A tyrosine in a loop between helices marks the binding site on this target, a putative transcriptional regulator from Eubacteriales, of which the sequence may represent a single domain. The binder is a helical miniprotein of 88 residues. Nothing here is measured in a laboratory: all structures and outcomes are computed predictions.

Target sequence: MKINNERLLLTMAKKNIYSFSQLSRESGVSKQTLSYIKNGKTCSIKTLNSISKALGVDVTEIIETD

Starting binder: SYHVSKKQKKELKKAVKEIVSKAKDPIEKEDLEDNGNSVIDFADQGLAAAQFLVLEKMIKKIKNKEVKKAVKKFKKLLIKNGLIPPHQ

The predicted pose of the binder on its target:
């Protein structure tokens, strides 16, 4: 699964999550996993679900689309 | 395309450290440091402006004038280095 980082950043701003440290605390996803995502690497479905749940959005709002 | 040289990265990281030095709350310090470093990390993807928008939303809720002033200085450096456009 690949997250669209532009969509992720804009969603974080809309949902008042101001840093990847805050996202890590609220999602339970490690900072190292979030660093991987920031660098354009893929993530598991479990990680994607944890991030979208913390943001209060559906996964389709942050995943990469063709 | 946006490219951050080693010299530019050092200058920008110093500005982030200055922002963090003005904050008093440990959680605020952590979030400011992570956000500022993320602006630099995202520069090579052309997303420094998007990450900086998150920082601007964060500081709207911060009453610390010294933090706000340091973030304005960081913004000026980002513009000077061509990483975000000047706002009109």

The binder's second helix runs from the target's Arg25 and Lys31, past the loop carrying Tyr18, to Lys38. Its third helix faces the target's Leu9, Ala13 and Tyr18. Each design alters the best binder so far, called the parent, and every replaced residue belongs to the binder.

The first design has histidine in place of Asn35, which hydrogen-bonds to the backbone of the target's Tyr18, and glutamate in place of Phe42, which rests against the target's Asn5, Leu9, Phe20 and Lys38. Against the parent, it loses heavily on predicted affinity. No reliable bound arrangement emerges. A charge beside leucine and phenylalanine is probably costly, although the histidine may also contribute.

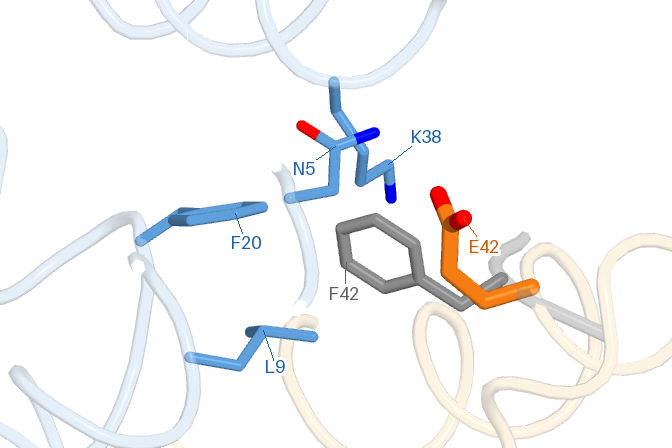
Glutamate in place of Phe42 near the target's Asn5, Leu9, Phe20 and Lys38, with the old side chain gray, the new one orange and target residues blue. Dashes in these pictures mark polar contacts in a single prediction; the text goes by what most predictions agree on, which may be fewer bonds.

Consider alanine in place of Gln51, which lies against the target's Leu9. Predicted binding worsens greatly, and the binder cannot be placed with confidence. The methyl group may leave a gap that glutamine fills.

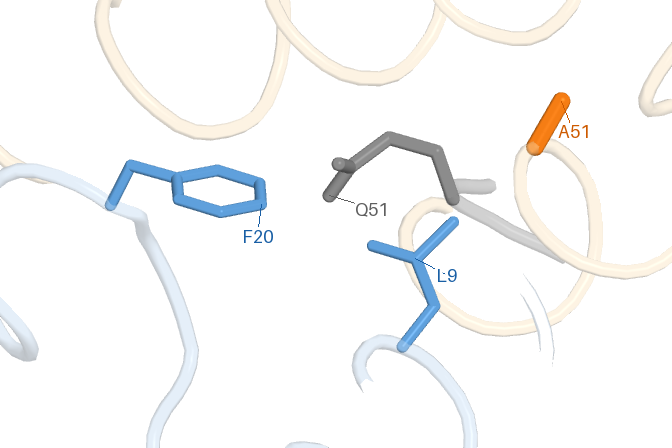
Alanine in place of Gln51, overlaid on the parent's pose, with the target's Leu9 and Phe20.

Next come asparagine in place of Asp31 and serine in place of Ala50. The aspartate hydrogen-bonds to the target's Ser19 and forms a salt bridge with Arg25, while the alanine touches its Leu9. These replacements decrease the computed affinity. The Ser19 and Leu9 contacts survive, and the binder's Lys57 gains a hydrogen bond to the target's Asn16, but the salt bridge disappears. Either the lost charge or a hydroxyl beside leucine could be responsible.

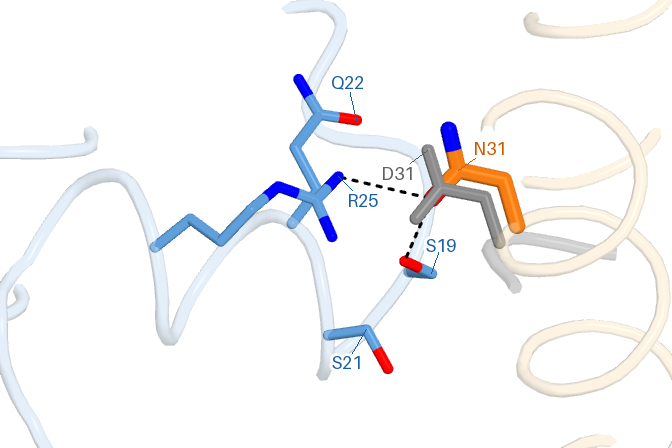
Asparagine in place of Asp31, with the target's Ser19, Ser21, Gln22 and Arg25.

Isoleucine in place of Val54 alters a third-helix residue touching the target's Ala13 and Tyr18. This binder is predicted to outperform the parent. Isoleucine keeps those neighbors and also reaches the target's Leu9 and Met12, so its extra carbon probably fills the hydrophobic surface more completely. The design becomes the parent.

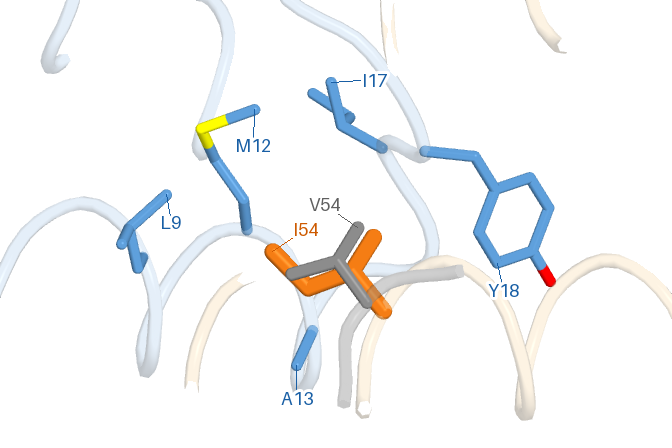
Isoleucine in place of Val54, with the target's Leu9, Met12, Ala13, Ile17 and Tyr18.

Another design puts histidine in place of Asp31, partner of the target's Ser19 and Arg25, and glutamine in place of Asp41, which forms a salt bridge with its Lys38. It loses to the parent on modelled affinity by a wide margin. Histidine hydrogen-bonds to the target's Ser19 and touches Gln22, and glutamine hydrogen-bonds to Lys38, but neither forms a salt bridge. The binder's Glu30 also lets go of the target's Ser21 and Lys31, and Asp34 loses its bond to the target's Phe20 backbone. Hydrogen bonds apparently cannot substitute for the paired charges.

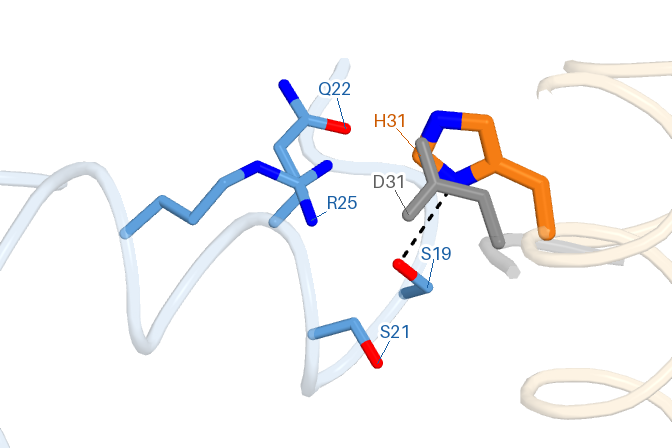
Histidine in place of Asp31, with the target's Ser19, Ser21, Gln22 and Arg25.

Now take histidine in place of Asp31 with lysine in place of Asp41, altering the same partners of the target's Arg25 and Lys38. Binding is expected to worsen greatly. Histidine only grazes the target, while lysine lies against the target's Lys38 and hydrogen-bonds to its Asn39. The binder's Glu30 and Asp34 again lose contacts. Removing acids from opposite a basic surface is the likely cause, though neither position is tested alone.

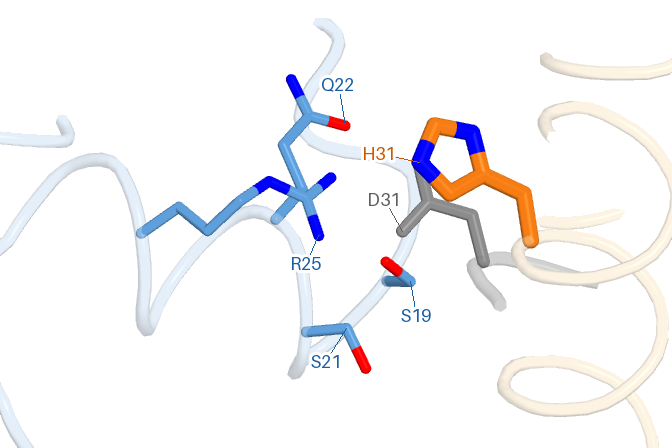
Histidine in place of Asp31 in the Lys41 design, with the target's Ser19, Ser21, Gln22 and Arg25.

Histidine in place of Gln51 revisits the contact with the target's Leu9. The replacement sharply decreases predicted affinity, and the complex has no dependable geometry. A rigid ring may fit poorly where the flexible amide sits.

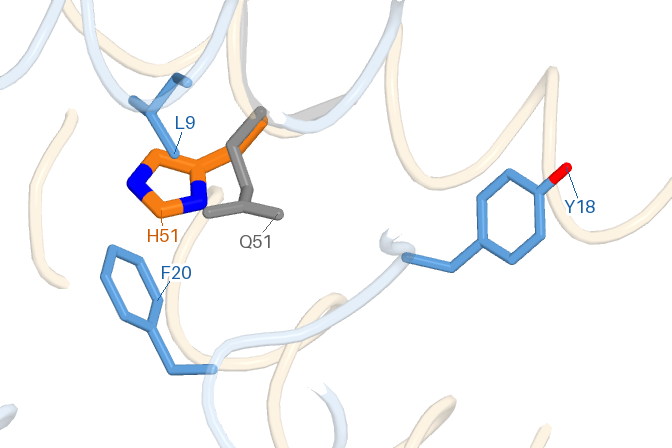
Histidine in place of Gln51, with the target's Leu9, Tyr18 and Phe20.

Threonine in place of Glu30 is paired with glutamate in place of Asp31. Glu30 touches the target's Ser21 and forms salt bridges with its Arg25 and Lys31, while Asp31 engages Ser19 and Arg25. In the prediction, this binder falls far short of the parent. The new glutamate keeps the hydrogen bond and salt bridge of position 31, but threonine merely brushes the target's Ser21. The charge lost at position 30 is therefore the likelier cause.

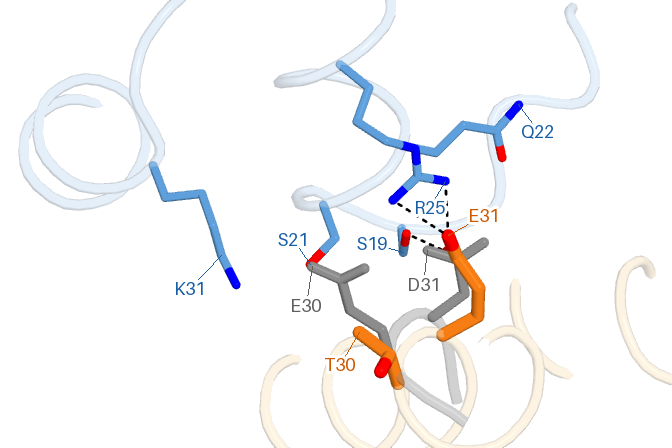
Threonine in place of Glu30 and glutamate in place of Asp31, with the target's Ser19, Ser21, Gln22, Arg25 and Lys31.

Lysine in place of Glu30 changes only the residue bridging the target's Arg25 and Lys31. Against the parent, it loses heavily on computed affinity. The salt bridges vanish and the new amine sits near the target's Lys31, presumably turning attraction into repulsion.

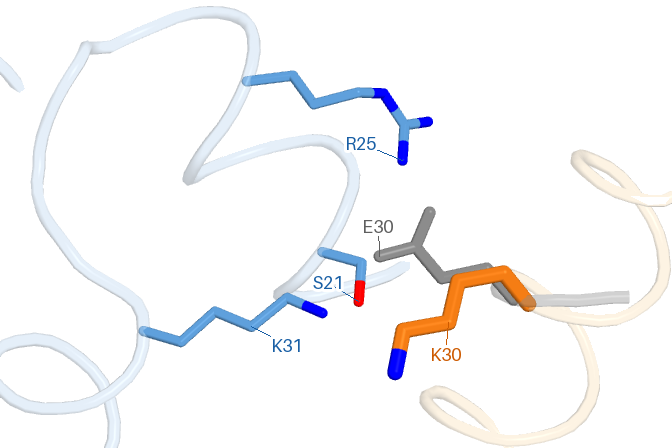
Lysine in place of Glu30, with the target's Ser21, Arg25 and Lys31.

Consider threonine in place of Val39, which has no lasting contact with the target, and leucine in place of Met58, which leans on the target's Tyr18. Predicted binding becomes much worse. Leucine still meets the tyrosine and threonine stays clear of the target, while the binder's Asp34 loses a hydrogen bond to the target's Ser21. These modest differences do not explain so large an effect.

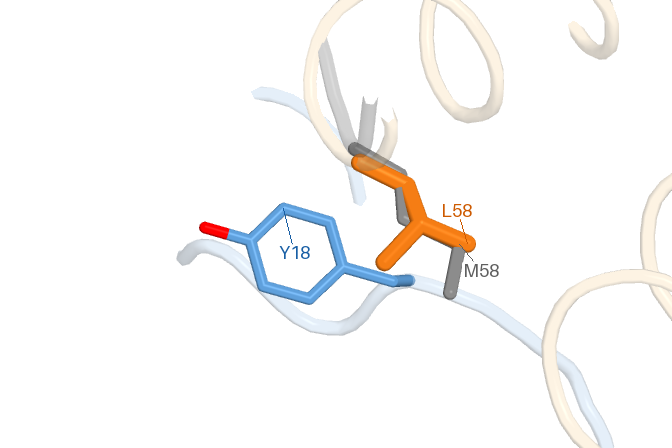
Leucine in place of Met58, with the target's Tyr18.

Lysine in place of Gln51 offers another side chain to the target's Leu9. It greatly decreases the expected affinity. Lysine touches the target's Leu9 and Phe20 and hydrogen-bonds to its Tyr18 backbone, while the binder's Ala50 loses touch with Leu9. Added contacts thus need not help. Taken with alanine and histidine, the result suggests that this position suits glutamine's particular size, shape and neutrality.

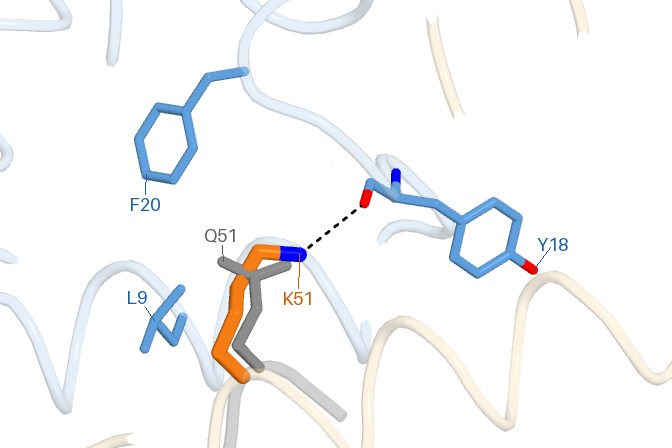
Lysine in place of Gln51, with the target's Leu9, Tyr18 and Phe20.

Arginine in place of Glu30 again alters the partner of the target's Arg25 and Lys31. The binder is predicted to underperform the parent by far. Arginine finds no stable partner, and the binder's Asp34 slips off the target's Phe20. As with lysine, a positive charge seems ill suited to this basic patch.

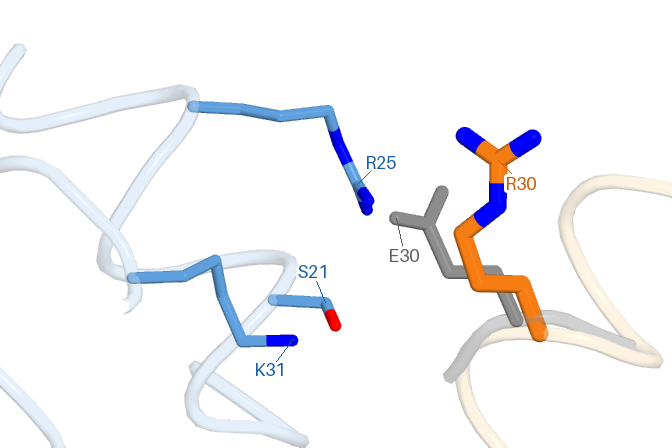
Arginine in place of Glu30, with the target's Ser21, Arg25 and Lys31.

The next design has leucine in place of Phe42, neighbor of the target's Asn5, Leu9, Phe20 and Lys38, and isoleucine in place of Ala50, beside its Leu9. It wins against the parent on predicted affinity. Leucine retains the target's Leu9 and Lys38, while isoleucine spans its Glu6, Leu9 and Leu10. The binder's Ser38 now nestles against the target's Phe20, and Asp41 against Lys38. Trimming one hydrophobic side chain while enlarging another may seat the helices better, though their contributions cannot be separated. Both replacements join Ile54 in the new parent.

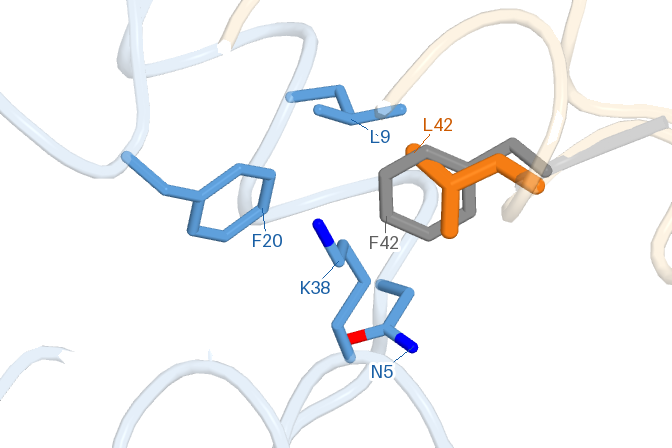
Leucine in place of Phe42, with the target's Asn5, Leu9, Phe20 and Lys38.

Consider valine in place of Ile84, a loop residue with no persistent target contact. It leaves modelled binding about the same. Valine is similarly uninvolved, and although the binder's Lys61 gains a hydrogen bond to the target's Tyr18, no clear benefit follows. The parent stands.

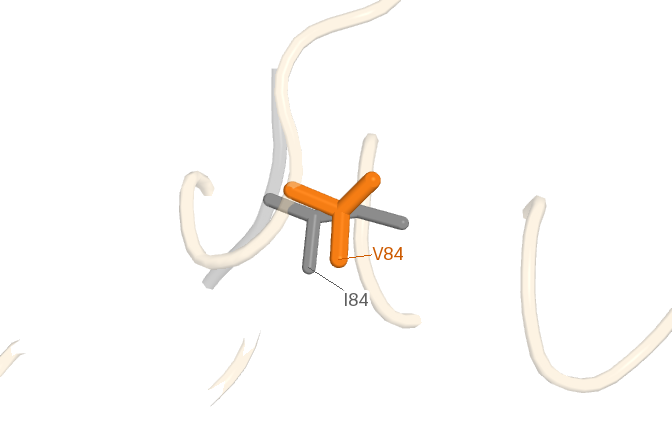
Valine in place of Ile84, with no target residue near enough to draw.

Serine in place of Glu30 puts a small, neutral group at the position that engages the target's Ser21, Arg25 and Lys31. The replacement decreases computed affinity. Serine scarcely reaches the target's Ser21, and the binder's Asp31 fits less closely against the target's Ser19. Every replacement tried for Glu30 forfeits its salt bridges, which probably explains their shared direction.

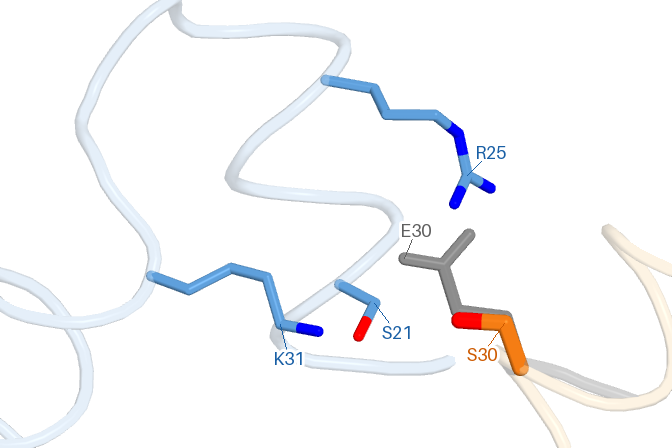
Serine in place of Glu30, with the target's Ser21, Arg25 and Lys31.

Serine in place of Asn35, which bonds to the target's Tyr18 backbone, comes with leucine in place of Lys68, a fourth-helix residue outside the interface. This binder is predicted to perform like the parent. Serine preserves the hydrogen bond, suggesting that a small polar group suffices, and leucine remains uninvolved. The binder's Lys57 exchanges its backbone hydrogen bond to the target's Ala13 for simple contact. Neither replacement is kept.

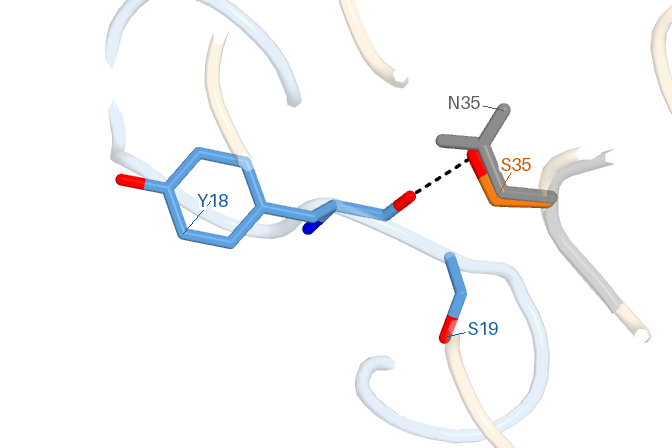
Serine in place of Asn35, with the target's Tyr18 and Ser19.

The best design overall carries Leu42, Ile50 and Ile54. Its interface is modelled with confidence, and it is predicted to bind far better than the starting binder.

Final binder: SYHVSKKQKKELKKAVKEIVSKAKDPIEKEDLEDNGNSVIDLADQGLAAIQFLILEKMIKKIKNKEVKKAVKKFKKLLIKNGLIPPHQ

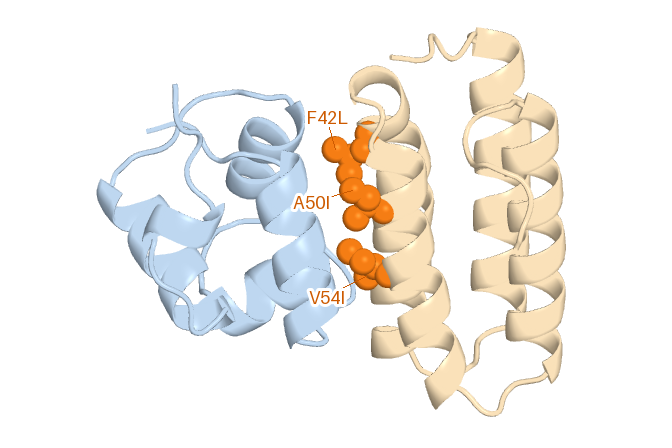
The final complex, with the target pale blue, the binder pale orange and the side chains that differ from the start as orange spheres.

The predictions favor a binder that serves both the hydrophobic and the basic parts of this site. Around the target's Leu9, Leu10, Ala13 and Tyr18, they favor branched aliphatic side chains: isoleucine at binder position 54, and leucine at 42 together with isoleucine at 50. Glutamine is preferred at 51, and methionine is the cautious choice at 58.

Opposite the target's Arg25, Lys31 and Lys38, they favor acids at binder positions 30, 31 and 41, with the clearest evidence for Glu30. The target's loop is best met by Asp34, which bonds to the Phe20 and Ser21 backbone, and by asparagine or serine at binder position 35. The predictions argue against neutralizing or reversing those acids, against alanine, histidine or lysine at 51, and, less certainly, against a charge at 42.